Nanobody variants against Stress-response A/B barrel domain-containing protein

The target was Stress-response A/B barrel domain-containing protein: MSTASASSALFRHIVLFRVHDDVSHDRVEGAIERLRSLASLPGVVEWRVELSLDARKGRVIVEDATFVDQDSFERFRLDPRHVHAAEAMSHIADWWNGDYAA

The starting nanobody, numbered sequentially along its chain, was: EVKLVESGGGLVQPGGSLRLSCAASGGSLSSKLVGWYRQTPGKQRDLVADITSSGYADYGDSVKGRFTISRDNTKNTVYLQMNSLKPEDTAVYYCARPASRTSGTNPESGFYWGQGTQVTVSS

Computed backbone of the complex, before any changes:
């Protein structure tokens, strides 16, 4: 039975935020800027936040992130800057996470 | 090298008002999200408010309706107007700006922080 190695796999964190229909374009732009600022938090390896070009099911903000490991992602989740950004997003969108080890 | 300096703290009675300033030198605030945080001894810094480069502001629940964040890019300064102050608002207040907000591989990590300004709300 193997144990976790000293080197952990990279951790991928994908979020699709379905923006509520009544949210103004300016609020969407502000939300993207706030999410982009989270790239500066410790443990982030890759960070992209973009408005999806496919709008067939409404406007979607895509957050595509990679962390050095799962522990770094868990610390990121608890950072006040992330908590505040997530709270702000809860007022304008519903979302789904796709989290996995790579 | 960006340097942030907070000012405007002090002693105030409950119900009073203060206006904090965060002035930057060595780099611009105008293209950056800027946040105000507060810290009491032995606790982590809590986010109070932030404001985007375009001026969109957001607030923590405990201060919403009482505090207003704003920016004046011509003075490279961000403000926090604090009204209806309560004893629980007593803290050291810090401003912070991310070092980078670029996307892609290995984005720049870290934030620039000021030295803090003390706010004490006491009768």
């Amino acid at each position: 039975m193997s144990t976790a190695s000293a080197s952990s796999a990279l951790f991928r964190h994908i979020v699709l935020f379905r923006v509520h229909d009544d949210v103004s374009h300016d609020r969407v732009e502000g939300a993207i800027e706030r999410l982009r600022s989270l790239a500066s938090l410790p443990g982030v390896v890759e960070w992209r936040v973009e408005l999806s070009l496919d709008a067939r099911k409404g406007r979607v903000i895509v957050e595509d992130a990679t962390f050095v490991d799962q522990d770094s992602f868990e610390r990121f989740r608890l950072d006040p800057r992330h908590v505040h950004a997530a709270e702000a997003m809860s007022h304008i969108a519903d979302w789904w996470n796709g989290d996995y080890a790579a | 090298e960006v340097k942030l300096v907070e000012s405007g703290g002090g002693l105030v009675q409950p119900g009073g008002s203060l206006r904090l300033s965060c002035a930057a030198s060595g780099g611009s605030l105008s293209s950056k999200l800027v946040g105000w945080y507060r810290q009491t001894p032995g606790k982590q810094r809590d986010l109070v408010a932030d404001i985007t480069s375009s001026g969109y502001a957001d607030y923590g629940d405990s201060v919403k309706g009482r505090f207003t964040i704003s920016r004046d890019n011509t003075k490279n300064t961000v403000y926090l107007q604090m009204n209806s102050l309560k004893p629980e608002d007593t803290a050291v207040y810090y401003c912070a700006r991310p070092a980078s907000r670029t996307s892609g591989t290995n984005p720049e990590s870290g934030f620039y922080w000021g030295q803090g300004t003390q706010v004490t709300v006491s009768s």

All structures and binding effects described here were model predictions, and experiments might show something different.

1. G110R, in the binder's CDR3 loop, came out behind the starting design in the prediction. Gly110 had made a backbone-to-backbone hydrogen bond with target Ser40, and with arginine there the binder could not be placed reliably. Such a close approach of two backbones may leave little room for a side chain. The starting design remained the current lead.

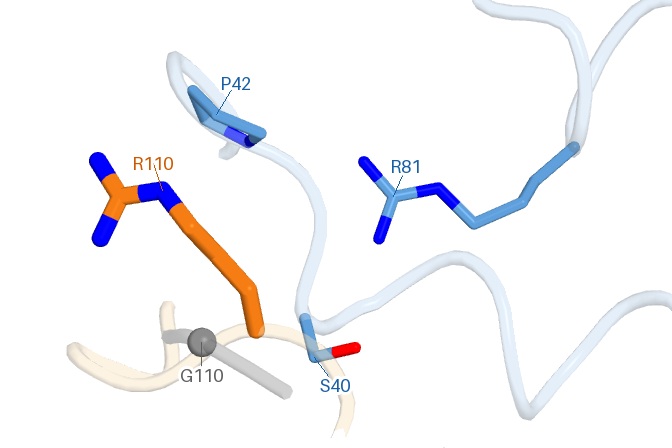
G110R near target Ser40, Pro42 and Arg81, with the old residue in gray, the new one in orange and target residues in blue. Throughout, dashed lines are the polar contacts of just the one model drawn; the description keeps to bonds found in a majority of the models.

2. The calculation favored the neighboring CDR3 mutation S109D, and this candidate became the current lead. Ser109 had hydrogen-bonded to the backbone of target Ser40, whereas Asp109 formed a salt bridge and a backbone hydrogen bond with target Arg81. The new charge pair apparently outweighed losses along the loop: binder Gly104 and Asn106 gave up backbone hydrogen bonds with target Trp47 and Val45, and binder Pro107 left target Ala39.

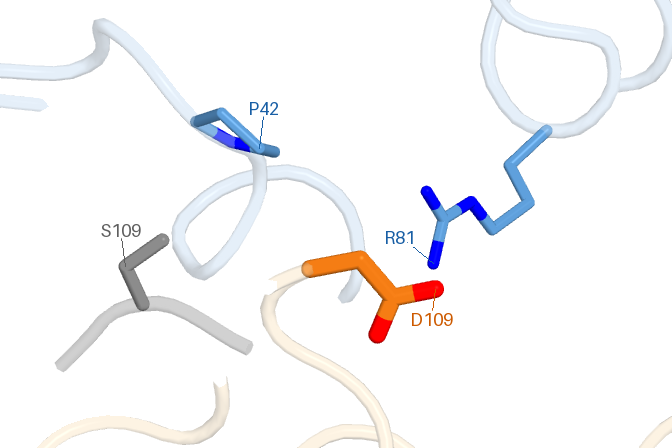
S109D with target Pro42 and Arg81, the old binder laid onto the new pose.

3. F111L, also in CDR3, came out far behind the current lead in the prediction and was dropped. Phe111 had rested against target Leu41 and Arg81, while the leucine candidate had no dependable binding geometry. Leucine is hydrophobic too, but lacks the flat aromatic face that can lie along an arginine.

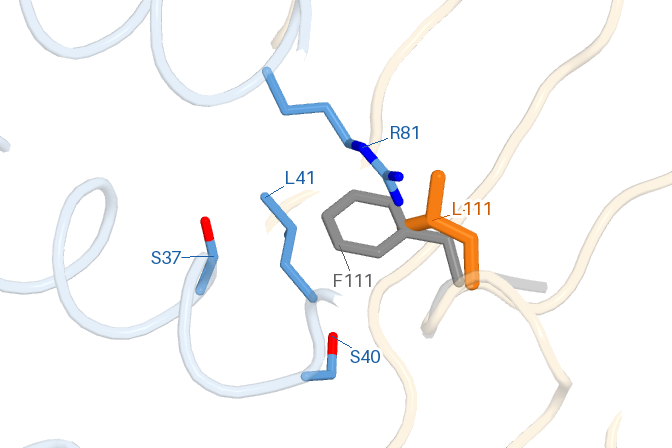
F111L among target Ser37, Ser40, Leu41 and Arg81.

4. G110P was strongly disfavored by the calculation. In the current lead, Gly110 had a backbone hydrogen bond to target Ser40; with proline, no trustworthy complex emerged. Proline restricts the backbone and has no amide hydrogen. Together with the arginine result, this suggested a need for glycine's small size or flexibility.

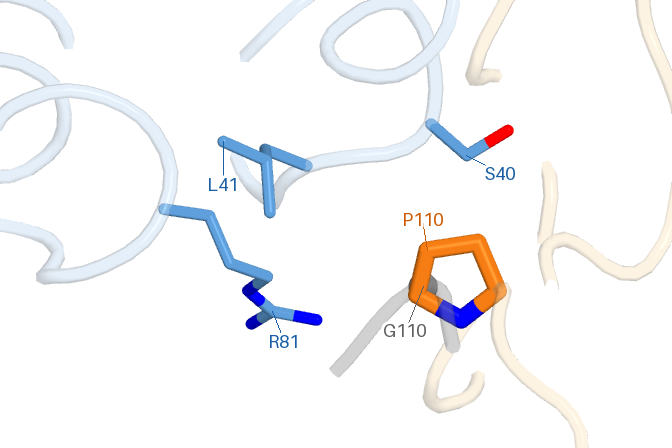
G110P beside target Ser40, Leu41 and Arg81.

5. With F111R, the candidate fell far behind in the prediction. Its placement was too uncertain to show what replaced the ring's contacts with target Leu41 and Arg81. A positive charge would plausibly be ill suited to a site between a hydrophobic side chain and another arginine, and Phe111 stayed.

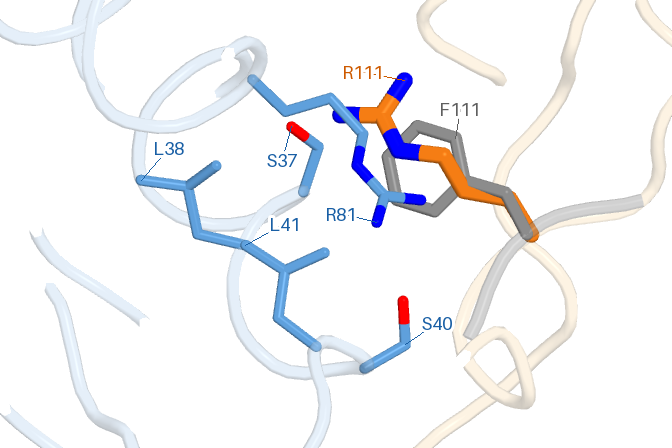
F111R laid onto the earlier design's pose, near target Ser37, Leu41 and Arg81.

6. The calculation strongly disfavored A99T in CDR3. Ala99 had only grazed target Ser40, yet the threonine candidate could not be positioned with confidence. The branched side chain may have crowded the loop, though so faint a contact did not explain the size of the effect.

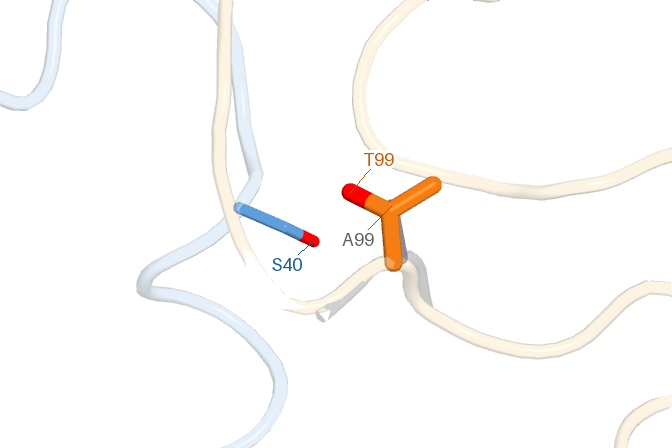
A99T next to target Ser40.

7. Y59R, in the binder's CDR2, came out behind in the prediction and was not kept. Tyrosine and arginine alike made only marginal contact with target His84. Elsewhere, binder Asp109 lost its backbone hydrogen bond to target Arg81, so the cost may have been indirect.

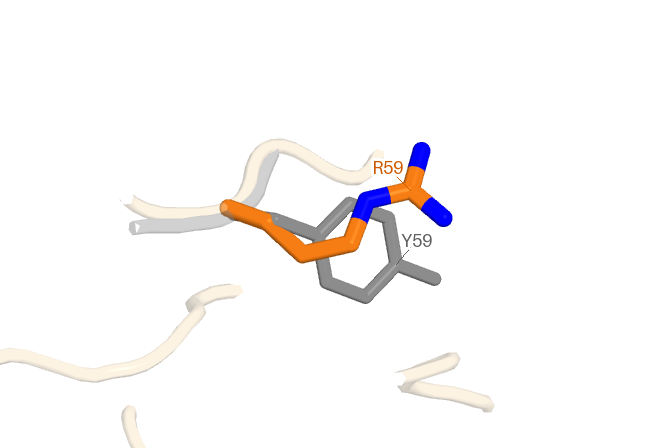
Y59R, with no target residue close enough to be drawn.

8. Y56D, also in CDR2, came out far ahead in the prediction. Tyr56 had lain against target Arg27 and hydrogen-bonded to it. Asp56 formed salt bridges with both Arg27 and Arg34 on the target helix, plus a backbone hydrogen bond to Arg34, against which binder Asp50 and Thr52 now also packed. A compact negative side chain seemed to suit this positive patch. The current lead now carried S109D and Y56D.

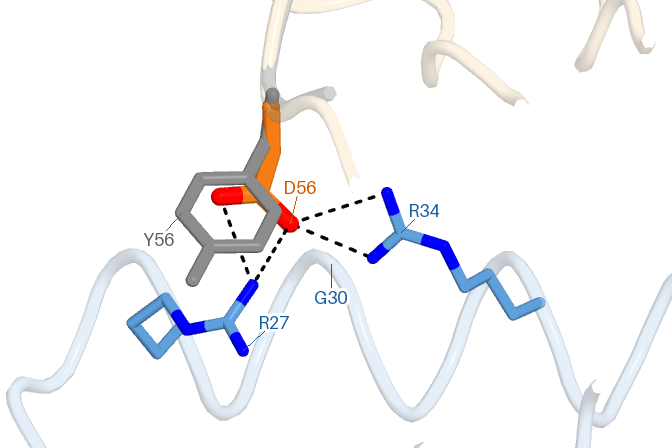
Y56D with target Arg27, Gly30 and Arg34.

9. Against the new current lead, F111Q was heavily disfavored by the calculation. Where Phe111 had pressed against target Leu41 and Arg81, the polar glutamine merely brushed Arg81. Binder Asp109 also lost its salt bridge, and binder Arg101 its packing against target Ala39, suggesting that the ring helped seat the surrounding loop.

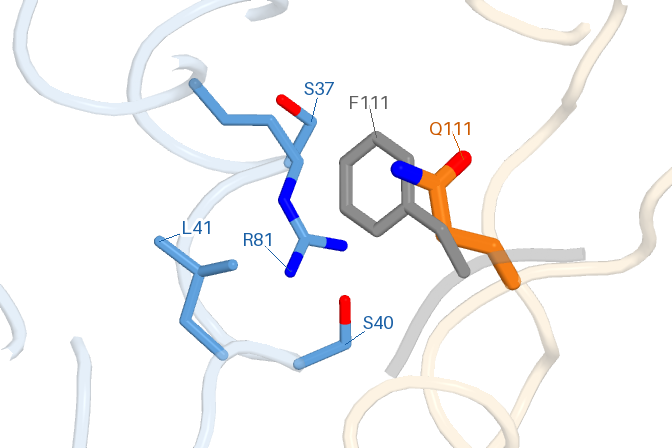
F111Q near target Ser37, Ser40, Leu41 and Arg81.

10. D109H came out behind in the prediction. The salt bridge to target Arg81 gave way to histidine packing against target Ser40 and hydrogen-bonding to the backbone of target Val44. Binder Gly104, Asn106 and Pro107 regained their starting contacts, but binder Gln44, Arg101 and Phe111 lost packing with target Pro80, Ala39 and Leu41, respectively. The arrangement with the charge pair appeared to be worth more, and Asp109 was retained.

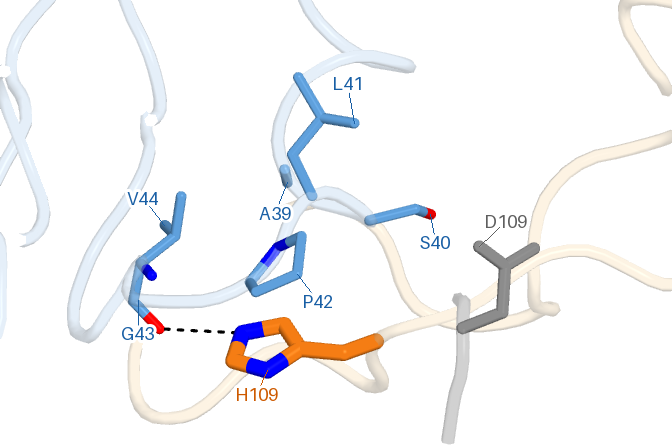
D109H along target residues Ala39 to Val44, the old binder laid onto the new pose.

11. F111L, this time alongside Y56D, was again strongly disfavored by the calculation. Leu111 kept the contact with target Arg81 but not with Leu41, and binder Asp109 lost its salt bridge. New packing between binder Arg101 and target Ser40 did not compensate. Hydrophobicity alone seemed insufficient at position 111.

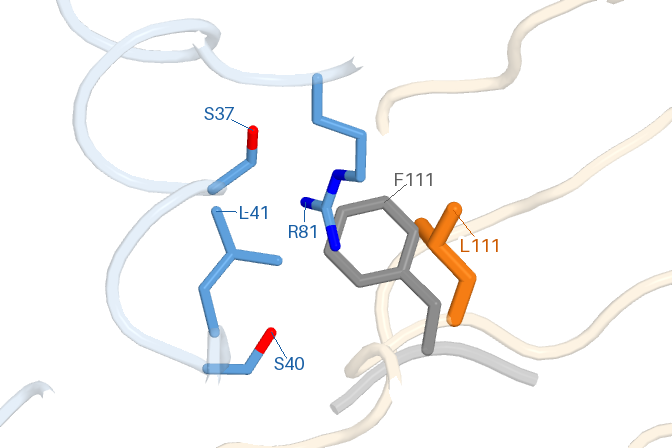
F111L beside target Ser37, Ser40, Leu41 and Arg81.

12. The CDR2 mutation D50N put the candidate far behind in the prediction. Asp50 had packed against target Arg34 and formed a salt bridge with it, whereas asparagine left the binding mode unresolved. Because the two side chains are similar in size, the missing negative charge was the likely cause.

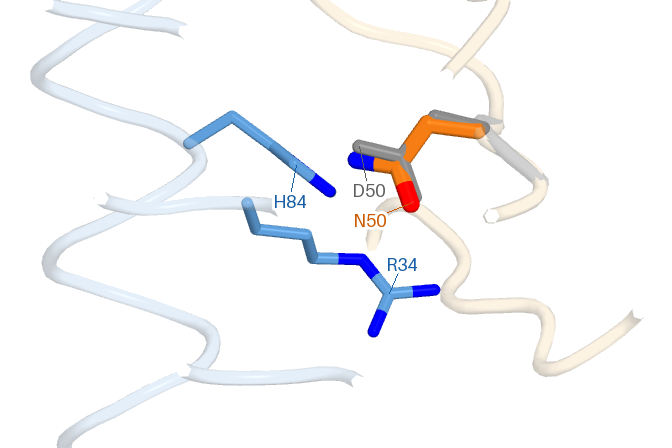
D50N laid onto the earlier design's pose, with target Arg34 and His84.

13. T52N, nearby in CDR2, was disfavored by a wide margin in the calculation. Thr52 had nestled against target Gly30, Glu33 and Arg34, and the asparagine candidate gave no reliable complex. Glycine leaves a shallow hollow on a helix, which threonine's short, branched side chain may have fitted better than a longer amide.

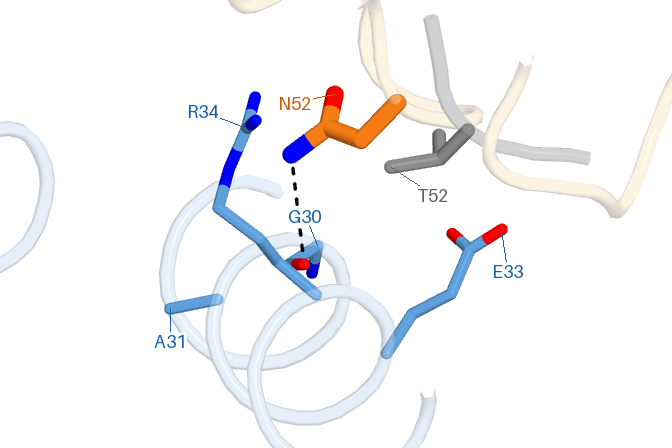
T52N facing target Gly30, Ala31, Glu33 and Arg34.

14. In CDR3, P98V came out behind the current lead in the prediction. Both residues sat against target Ser37, so the contacts did not account for the difference. Proline's rigidity may have helped shape the base of the loop.

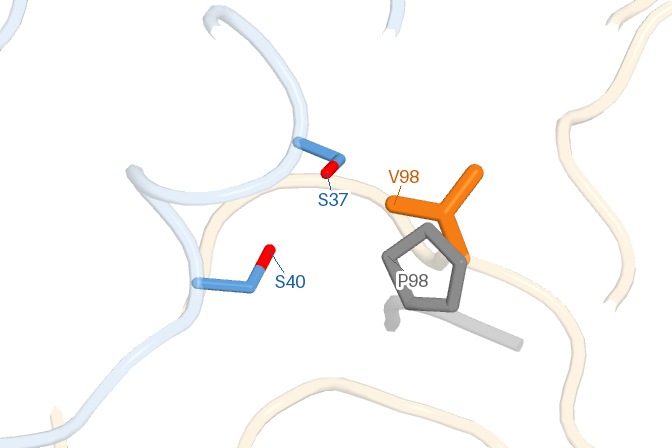
P98V with target Ser37 and Ser40.

15. The calculation strongly disfavored Y59S. Like tyrosine, serine scarcely reached target His84, while in CDR3 a backbone hydrogen bond to target Ser40 passed from binder Gly110 to Ala99. These shifts hardly explained so large a loss. Since arginine had also fallen behind, Tyr59 may have supported the nanobody's own structure.

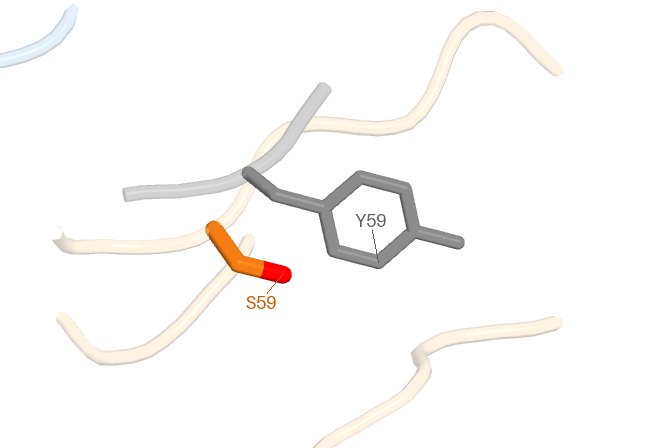
Y59S, with no target residue near enough to appear.

16. T52Y came out far behind in the prediction. Threonine's fit against target Gly30, Glu33 and Arg34 was replaced by an uncertain placement of the whole binder. As with asparagine, a side chain reaching farther than threonine probably lacked room against the helix.

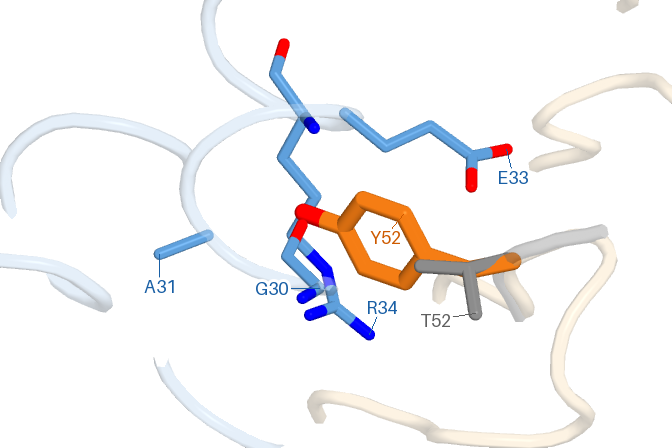
T52Y laid onto the earlier design's pose, by target Gly30, Ala31, Glu33 and Arg34.

17. D109E was disfavored by the calculation. Glutamate kept the negative charge but leaned against target Pro42 instead of pairing with Arg81. Binder Phe111 gained packing with target Ser40, while binder Gly110 lost its hydrogen bond to that serine and binder Arg101 its packing with target Ala39. The salt bridge seemed to depend on aspartate's shorter reach as well as its charge.

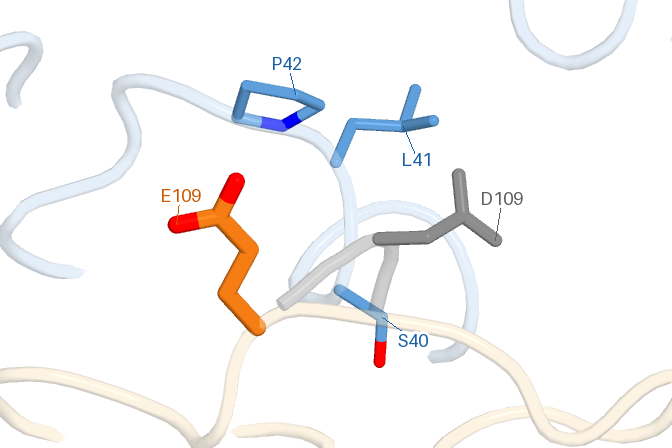
D109E with target Ser40, Leu41 and Pro42, the old binder laid onto the new pose.

18. F111Y came out behind in the prediction, leaving the current lead unchanged. Tyrosine preserved the ring's contacts with target Leu41 and Arg81, which may be why it cost less than leucine, arginine or glutamine. Its hydroxyl perhaps shifted the loop, since binder Asp109 lost its salt bridge and binder Arg101 no longer packed against target Ala39.

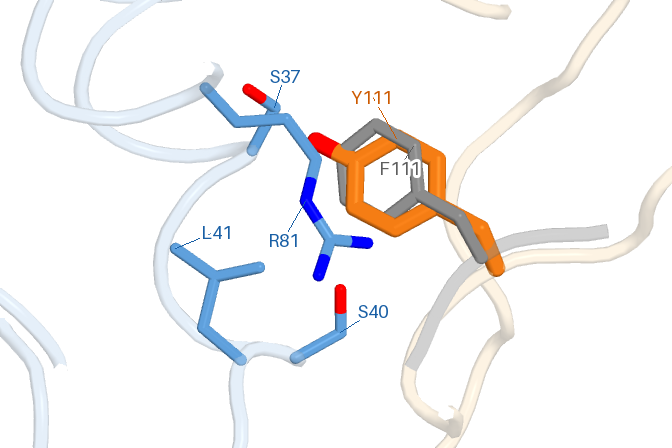
F111Y among target Ser37, Ser40, Leu41 and Arg81.

The best candidate combined S109D and Y56D and came out far ahead of the starting design in the prediction, with moderate confidence in its modelled interface. Its sequence was: EVKLVESGGGLVQPGGSLRLSCAASGGSLSSKLVGWYRQTPGKQRDLVADITSSGDADYGDSVKGRFTISRDNTKNTVYLQMNSLKPEDTAVYYCARPASRTSGTNPEDGFYWGQGTQVTVSS

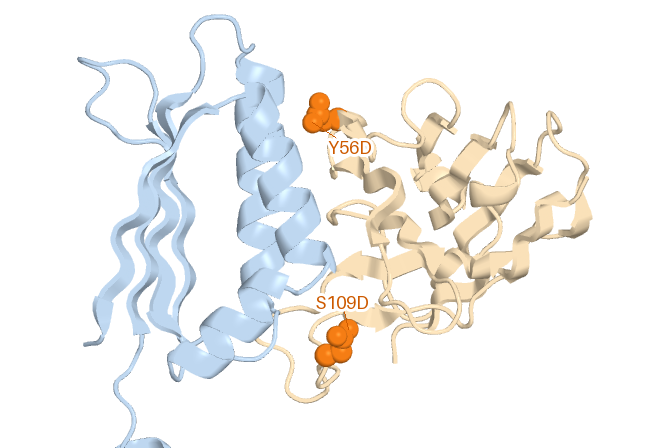
The whole final complex, with the target in pale blue, the binder in pale orange and the side chains changed by Y56D and S109D as orange spheres.

The predictions favored short acidic side chains facing the target's arginines: binder Asp56 with Arg27 and Arg34, Asp50 with Arg34, and Asp109 with Arg81. They also favored an unsubstituted aromatic ring at binder position 111, against target Leu41 and Arg81. Where the chains approached closely, compact residues were preferred, with binder Thr52 against the helix at target Gly30 and binder Gly110 beside target Ser40. Binder Leu33, Tyr37, Gln44, Leu47, Ser53, Arg101 and Trp113 added contacts but were not varied.

On the binder, the calculation disfavored removing the charge at 50 or 109, lengthening the acid at 109, and enlarging 52, 99 or 110. It also disfavored replacing Phe111, especially with a nonaromatic residue, and preferred keeping Tyr59 and Pro98, although their contacts did not show why.